Substitutions in a minibinder against a bacterial DUF5615 domain-containing protein

The target was a bacterial DUF5615 domain-containing protein, with this sequence: MSAARLYVDEDVHSAVAAQLRRRGYDVTSAGESGNLGASDGAQLEFAAFQGRAILTFNVGDFCRLHTEYIRTGREHCGVIVSDQVPIGEVVKRCVRLLSTLTADELRGDTQFLGSWR

The starting design was a 68-residue minibinder: MAPLTRAERKRRRREAFRELLEAVERSRTIEEFLERMLRILAKYEDAYDPEEVKALKKVKVEEWKARQ

Backbone model:
């Protein structure tokens, strides 16, 4: 089963993407995708088009977007939200999540990174 | 009683968000909203851990306030 592929939103430090890639995960960022300054909705749409779950610190906006996707019958490839914690902790929790859930299991769901301590 | 499968858990989490959306739209006071939200979160407690419930309460209160 394939690990989920990840898109790191612009509000997350770029070192997170770099450290996850070093561990063998398929990760890209808003900066690398030319999406700096794009709306949260555009970021989610881009990530979903690429088959990637999105990692963000903007918990409220992405939970609202998830609800909108449910209401309109649309599906994303996963939304992972986190409070701001040190980069090392973000990376550790992401590794736990990505090593536990497949891309299919993550698709269409939200994950709170705080659950992955 | 058997724990939820990941597929069952995901389905219940989707249902919870749909019910919370309705509560945000229908509640006219903070007291009414909190009562509905807490009932929904209790109904779906097997689909969330405590950290997630804490985060959802905060997010949905702010969402309700933003609509006023």
């Amino acid at each position: 089963m394939s690990a989920a592929r990840l898109y790191v939103d612009e509000d997350v430090h770029s070192a997170v993407a770099a450290q996850l890639r070093r561990r063998g995960y398929d990760v890209t960022s808003a900066g690398e995708s030319g999406n700096l300054g794009a709306s949260d909705g555009a970021q989610l749409e881009f990530a979903a088009f690429q088959g990637r779950a999105i990692l963000t610190f903007n918990v409220g906006d992405f939970c609202r977007l998830h609800t909108e996707y449910i209401r309109t019958g649309r599906e994303h490839c996963g939304v992972i939200v986190s409070d701001q914690v040190p980069i090392g902790e973000v990376v550790k929790r992401c590794v736990r999540l990505l090593s536990t859930l497949t891309a299919d299991e993550l698709r269409g769901d939200t994950q709170f990174l705080g659950s992955w301590r | 009683m058997a724990p939820l499968t990941r597929a069952e858990r995901k389905r219940r989490r989707r249902e919870a968000f749909r019910e919370l959306l309705e509560a945000v739209e229908r509640s006219r006071t903070i007291e009414e909203f909190l009562e509905r939200m807490l009932r929904i979160l209790a109904k779906y407690e097997d689909a969330y851990d405590p950290e997630e419930v804490k985060a959802l309460k905060k997010v949905k209160v702010e969402e309700w306030k933003a609509r006023q």

Every structure and every effect on binding reported here came from computation, not from experiment.

The substitution E52Q was predicted to be very harmful to binding. In the starting design, Glu52 in the binder's third helix lay against the target's Phe112. With glutamine there, the binder could not be placed with confidence, so no new contacts could be read. Glutamine keeps the length of glutamate but lacks its charge, which suggested that the charge mattered. The starting design remained the parent sequence.

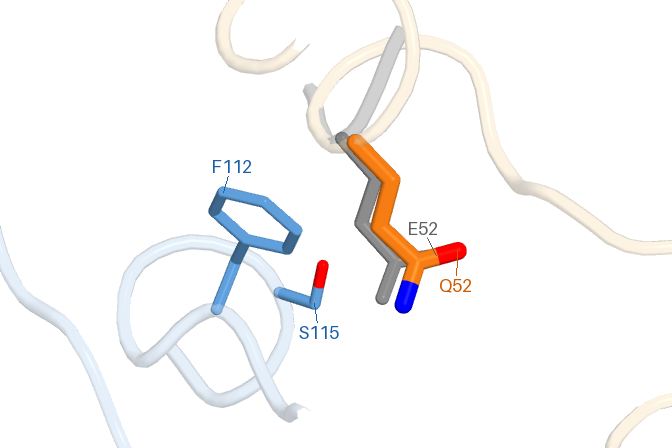
E52Q near the target's Phe112 and Ser115, with the old side chain in gray, the new one in orange and target residues in blue. In every panel, a dashed line is a polar contact in that particular model; only those that persist from model to model count as bonds in the text.

Computed scoring placed E51Y far above the parent sequence. Glu51, also in the third helix, had only grazed the target's Gly114, Ser115 and Arg117, whereas Tyr51 packed against Phe112 and Gly114. A broad ring can cover both an exposed phenylalanine and the backbone that a glycine leaves open, which probably explained the gain. This variant became the parent sequence.

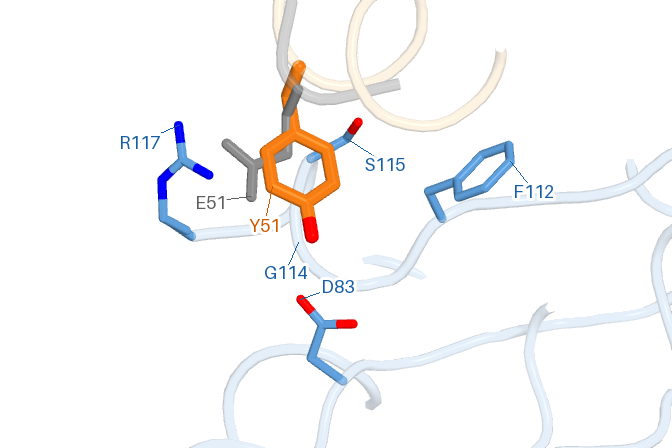
E51Y with the target's Asp83, Phe112, Gly114, Ser115 and Arg117.

In the variant combining L56V and E63P, predicted recognition of the target was far poorer than in the parent sequence. Both positions lay in the third helix, where Leu56 had rested on the target's Phe112 and Glu63 had brushed its Arg64. No reliable binding arrangement emerged. Valine shortens the reach of leucine and proline disrupts helices, so either could have been responsible. Neither was kept.

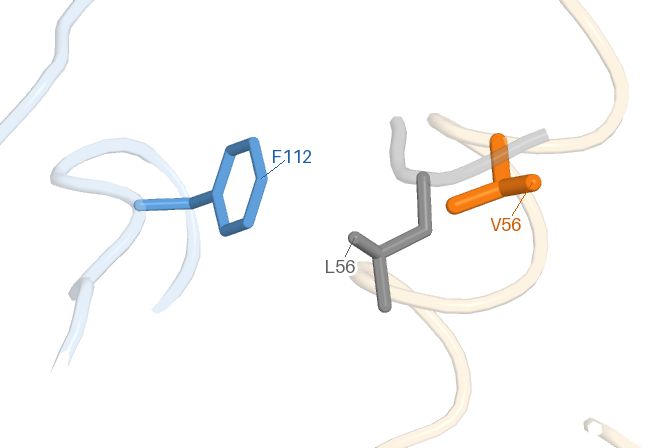
L56V beside the target's Phe112, with the variant laid onto the earlier design's pose.

Together, E52D and A55K were predicted to do great harm to binding. Both third-helix positions stayed in contact with the target's Phe112, while Asp52 added a hydrogen bond to Ser115 and Lys55 a salt bridge to Asp83. The binder's first helix, however, lost part of its grip. Although Lys10 gained a backbone hydrogen bond to the target's Glu105, Arg6 lost its bond to the backbone of Thr100, and Arg13 lost both its packing on Asp109 and its bond to the backbone of Thr110. Those distant losses may have outweighed the local gains, and the pair was discarded.

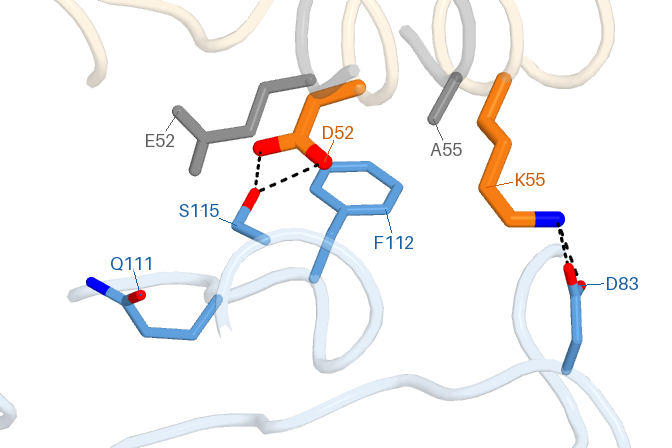
E52D and A55K with the target's Asp83, Gln111, Phe112 and Ser115.

The combination of R6M and E52K scored far below the parent sequence in the predictions. The binder adopted a different pose. Arg6 had contacted the target's Thr100 and Leu101 and formed a salt bridge with Glu105, but Met6 only skimmed Gln84. Lys52 left Phe112 for the target's Leu36 and the backbone of its Glu10. Removing one charge and reversing another plausibly undid the original arrangement, though their shares could not be separated. The parent sequence stood.

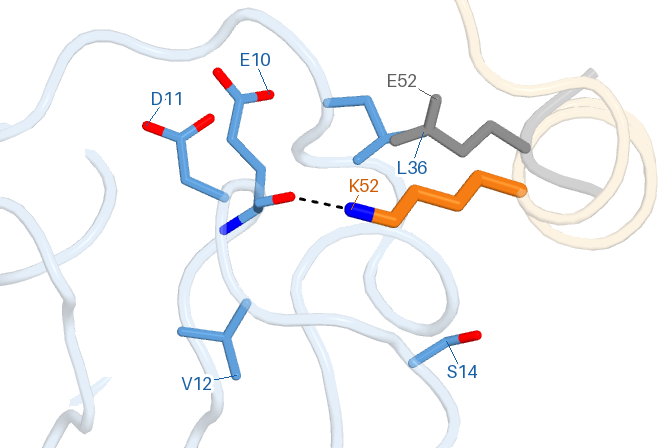
E52K with the target's Glu10, Asp11, Val12, Ser14 and Leu36, and the old binder laid onto the new pose.

With L21G and Y48W, modelled recognition of the target was improved over the parent sequence. Leu21, in the first helix, had packed against the target's Thr67 and Arg71, while Gly21 scarcely reached Thr67. In the loop before the third helix, Tyr48 had made no consistent contact, and Trp48 lightly touched the target's Phe112. Elsewhere, the binder's Arg14 gained a hydrogen bond to the backbone of Gly108, and its Phe17 gained packing on Thr110. The first helix may have settled more favorably, but neither substitution could be credited alone. Both joined Tyr51 in the new parent sequence.

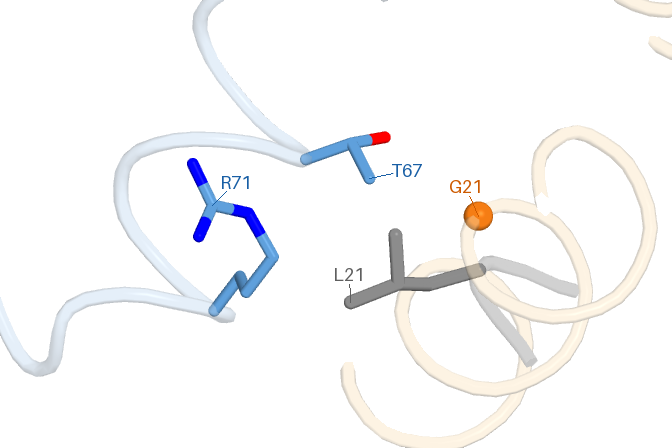
L21G with the target's Thr67 and Arg71.

For predicted binding, E52H was strongly detrimental. His52 kept the contact with the target's Phe112, extended it to Gly114 and Ser115, and hydrogen-bonded to Ser115. The binder's Val59 also gained packing on the target's Gly60. Yet Arg6 and Arg13 suffered the same losses as with E52D and A55K, suggesting that a closer fit here came at the expense of the first helix. Glu52 was retained.

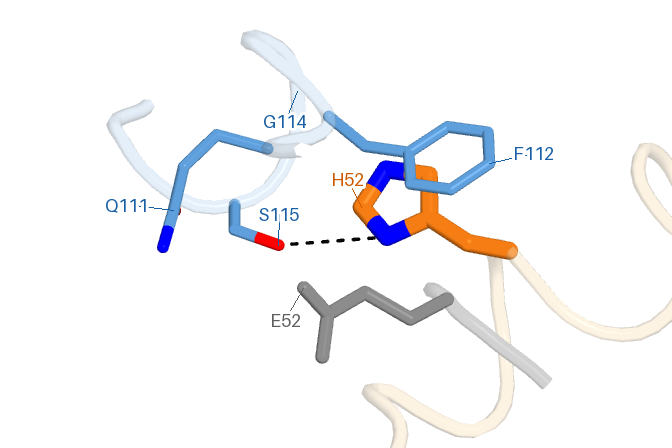
E52H with the target's Gln111, Phe112, Gly114 and Ser115.

The calculations put K58E about level with the parent sequence. Neither lysine nor glutamate at this third-helix position made lasting contact with the target, which was probably why even a charge reversal was tolerated. It was not adopted.

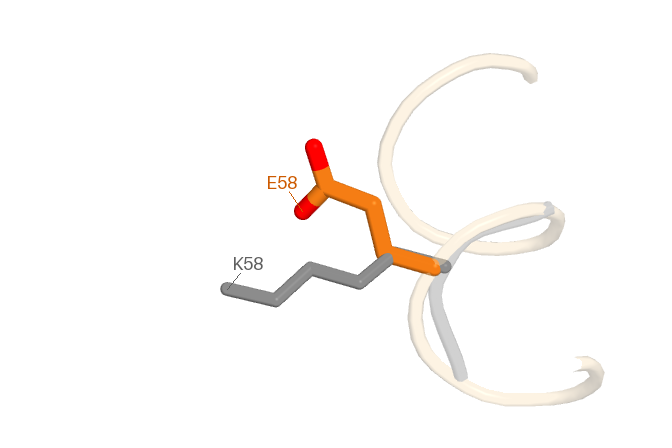
K58E, with no target residue close enough to be drawn.

In the variant carrying D49T and E63F, recognition was predicted to be much poorer than in the parent sequence. The loop residue Asp49 had hydrogen-bonded to the target's Ser115, which Thr49 hardly touched. Phe63 spread over the target's Cys63, Arg64 and Thr67, where Glu63 had packed only on Arg64. The binder's Glu52 gained a hydrogen bond to Ser115, its Phe17 met Thr67, and its Glu25 came near the like-charged Glu68 of the target. Arg6 and Arg13 again lost their Thr100 and Thr110 bonds and the Asp109 packing, pointing to a shifted binder. Both substitutions were dropped.

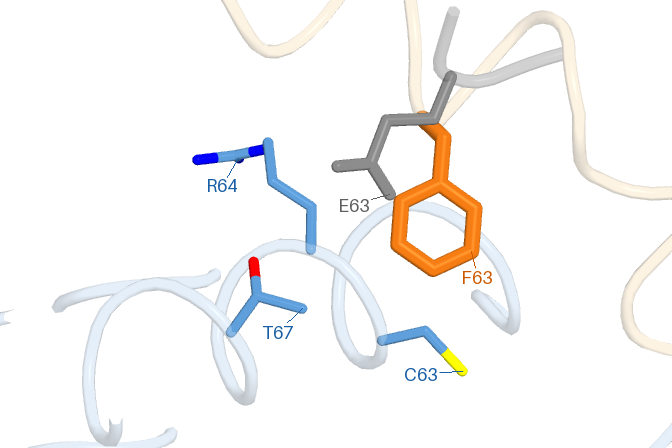
E63F with the target's Cys63, Arg64 and Thr67.

R11A was essentially inconsequential for predicted binding. Although it lay in the first helix, position 11 had no persistent target contact as either arginine or alanine, so the long side chain seemed dispensable. The binder's Phe17 gained packing on the target's Ile70 without evident benefit, and the parent sequence was unchanged.

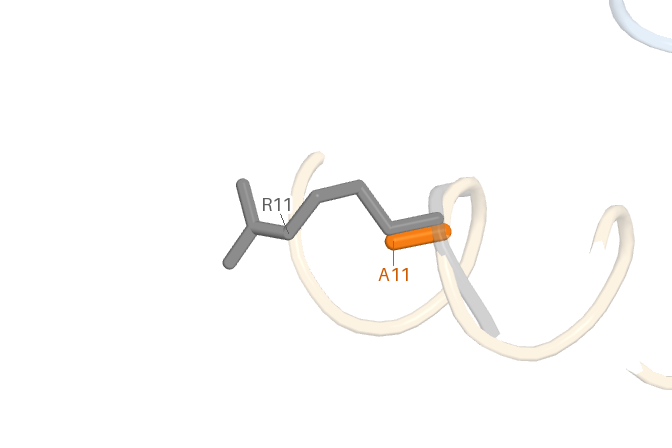
R11A, with no target residue near enough to show.

Computational scoring placed E63M well below the parent sequence, a large drop. Met63 traded the packing of Glu63 on the target's Arg64 for contacts with Gly60 and Cys63. The binder's Phe17 gained Thr67, its Val59 met the target's own Val59, and its Glu52 bonded to Ser115, while the same Arg6 and Arg13 contacts disappeared. An acidic side chain may suit the neighborhood of the target's Arg64 better than a nonpolar one that draws the helix toward Cys63. Glu63 stayed.

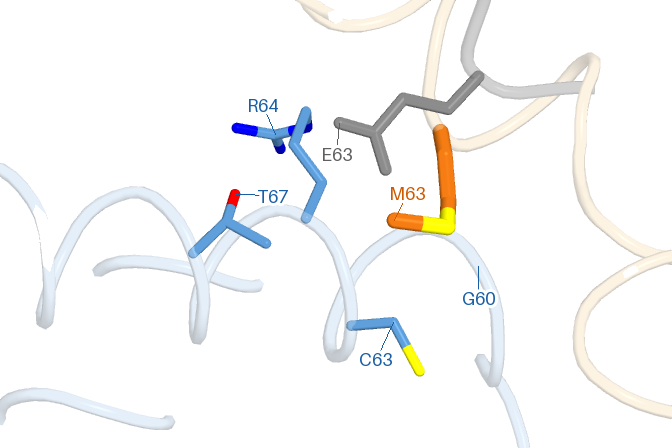
E63M with the target's Gly60, Cys63, Arg64 and Thr67.

With E52D alone, computed recognition was far poorer than in the parent sequence. Asp52 still lay on the target's Phe112 and added the hydrogen bond to Ser115, and the binder's Val59 gained the target's Val59 and Gly60. The familiar Arg6 and Arg13 losses followed, so A55K had not been needed to produce them. Aspartate keeps the charge but is shorter, while glutamine had kept the length without the charge. The position therefore seemed to need both, and the variant was set aside.

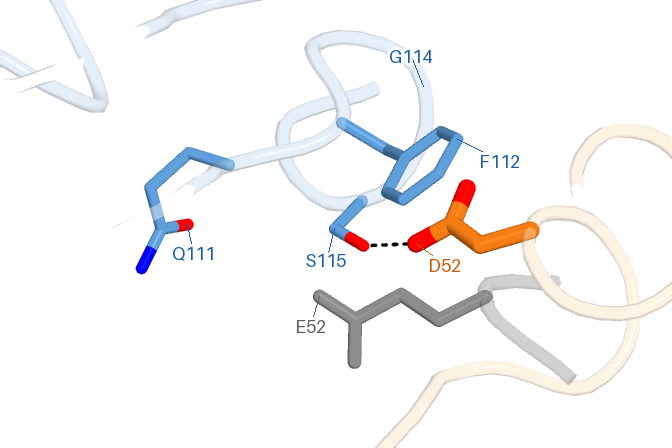
E52D with the target's Gln111, Phe112, Gly114 and Ser115.

On its own, E63F was predicted to weaken binding severely. The ring again covered the target's Cys63 and Thr67 as well as Arg64. The binder's Phe17 reached Thr67, and its Tyr51 and Glu52 gained hydrogen bonds to Arg117 and Ser115, respectively, but Arg6 and Arg13 loosened as before. As with methionine, extra nonpolar contact apparently favored a placement that suited the first helix less well. It was not carried forward.

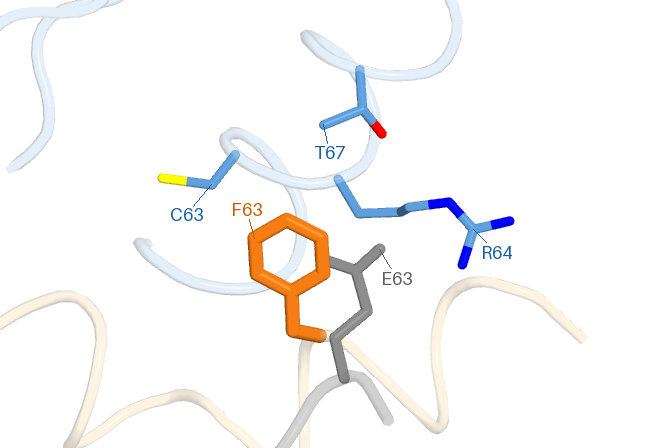
E63F beside the target's Cys63, Arg64 and Thr67.

The pair E35R and E52D ranked far beneath the parent sequence in the calculations. Position 35, in the second helix, had no stable target contact before or after. Asp52 kept its packing on Phe112 and bonded to Ser115, and the other gains and losses matched those of E52D alone. That substitution was thus enough to account for the decline, and the parent sequence was retained.

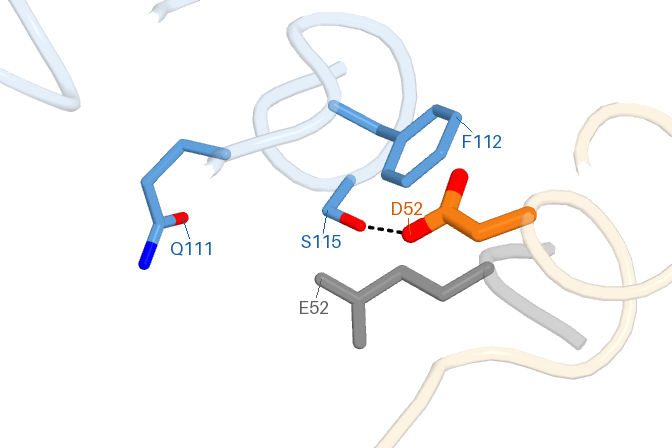
E52D with the target's Gln111, Phe112 and Ser115.

In the D49T variant, predicted recognition was about equal to that of the parent sequence. Thr49 preserved the hydrogen bond that Asp49 had made to the target's Ser115, suggesting that a hydroxyl could stand in for the carboxylate. The earlier decline of D49T with E63F was therefore attributable to the phenylalanine. With no clear advantage, threonine was not taken up.

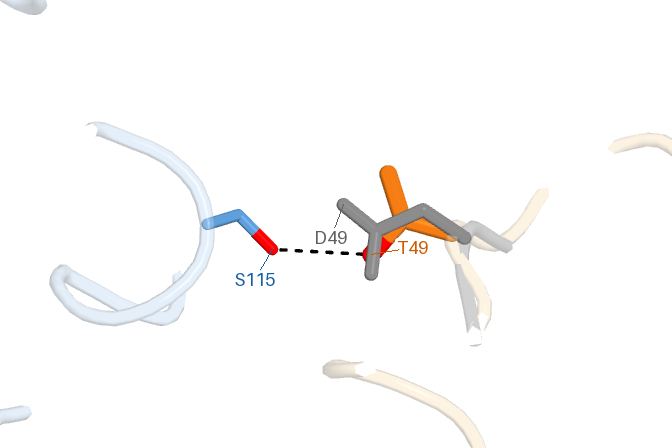
D49T with the target's Ser115.

For binding to the target, A55K with E63F was predicted to be highly damaging. Lys55 kept the contact of Ala55 with the target's Phe112 and formed a salt bridge to Asp83, while Phe63 left Arg64 for Cys63 and Thr67. The remaining changes resembled those with E63M, including the Arg6 and Arg13 losses. Since E63F was damaging alone, this showed only that Lys55 did not rescue it. Neither was kept.

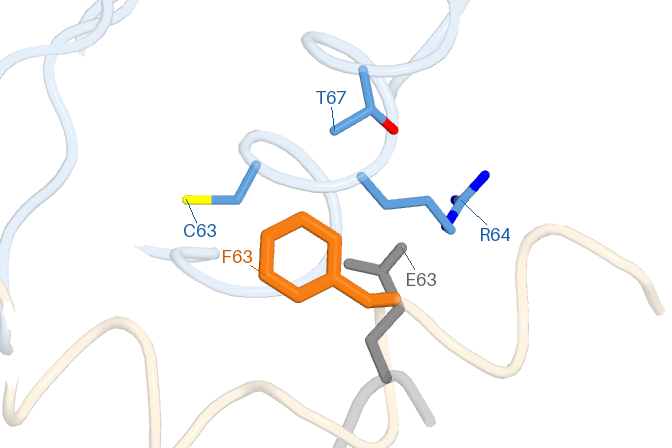
E63F shown with the target's Cys63, Arg64 and Thr67.

Predicted scoring left V59I roughly level with the parent sequence. The binder's Val59, in the third helix, had packed on the target's Cys63, and Ile59 also reached the target's Val59 and Phe112. The site appeared to have room for the extra carbon, but the wider contact brought no clear gain, and valine stayed.

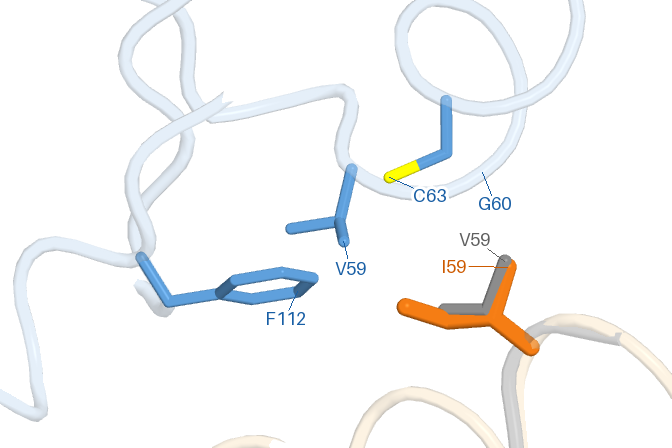
V59I with the target's Val59, Gly60, Cys63 and Phe112.

The best design overall carried L21G, Y48W and E51Y. It was predicted to bind far better than the starting design, with a confidently modelled interface, and had this sequence: MAPLTRAERKRRRREAFRELGEAVERSRTIEEFLERMLRILAKYEDAWDPYEVKALKKVKVEEWKARQ

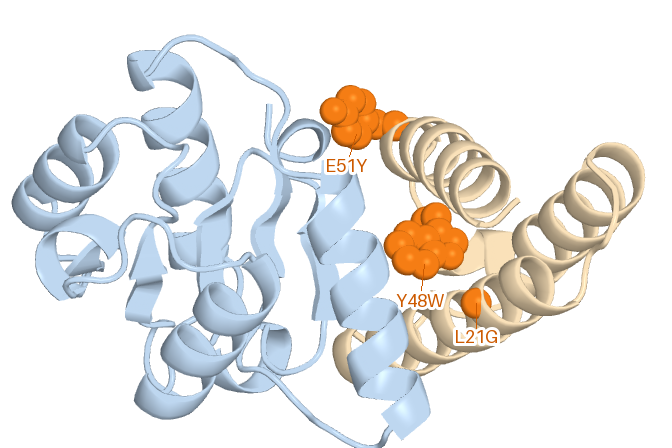
The whole final complex, with the target in pale blue, the binder in pale orange and the side chains that differ from the start as orange spheres.

The predictions favored a binder that held two regions of this target at once. In the first helix, long basic side chains suited acidic residues and exposed backbone. The binder's Arg6 and Arg13 formed salt bridges with the target's Glu105 and Asp109 and, along with Lys10 and Arg14, hydrogen-bonded to backbone between Thr100 and Thr110. Farther along, the aromatic Phe17 packed on the target's Cys63, His66 and Thr110, Arg18 lay on Ile70, and the acidic Glu25 paired with Arg71.

The second region centered on the target's Phe112, surrounded by the binder's Tyr51, Glu52, Ala55 and Leu56. Here the predictions favored an aromatic ring at 51, the clearest single gain, and glutamate specifically at 52. Nearby, they favored glutamate at 63 against the target's Arg64, and accepted aspartate or threonine at 49 and valine or isoleucine at 59. Gly21 and Trp48 were supported only as a pair, while positions 11 and 58, away from the target, tolerated the substitutions tried.

The predictions argued against changing the length or charge of Glu52 and against large nonpolar side chains at 63. Above all, they disfavored added third-helix contacts that came with a loss of the hold of Arg6 and Arg13 on the target.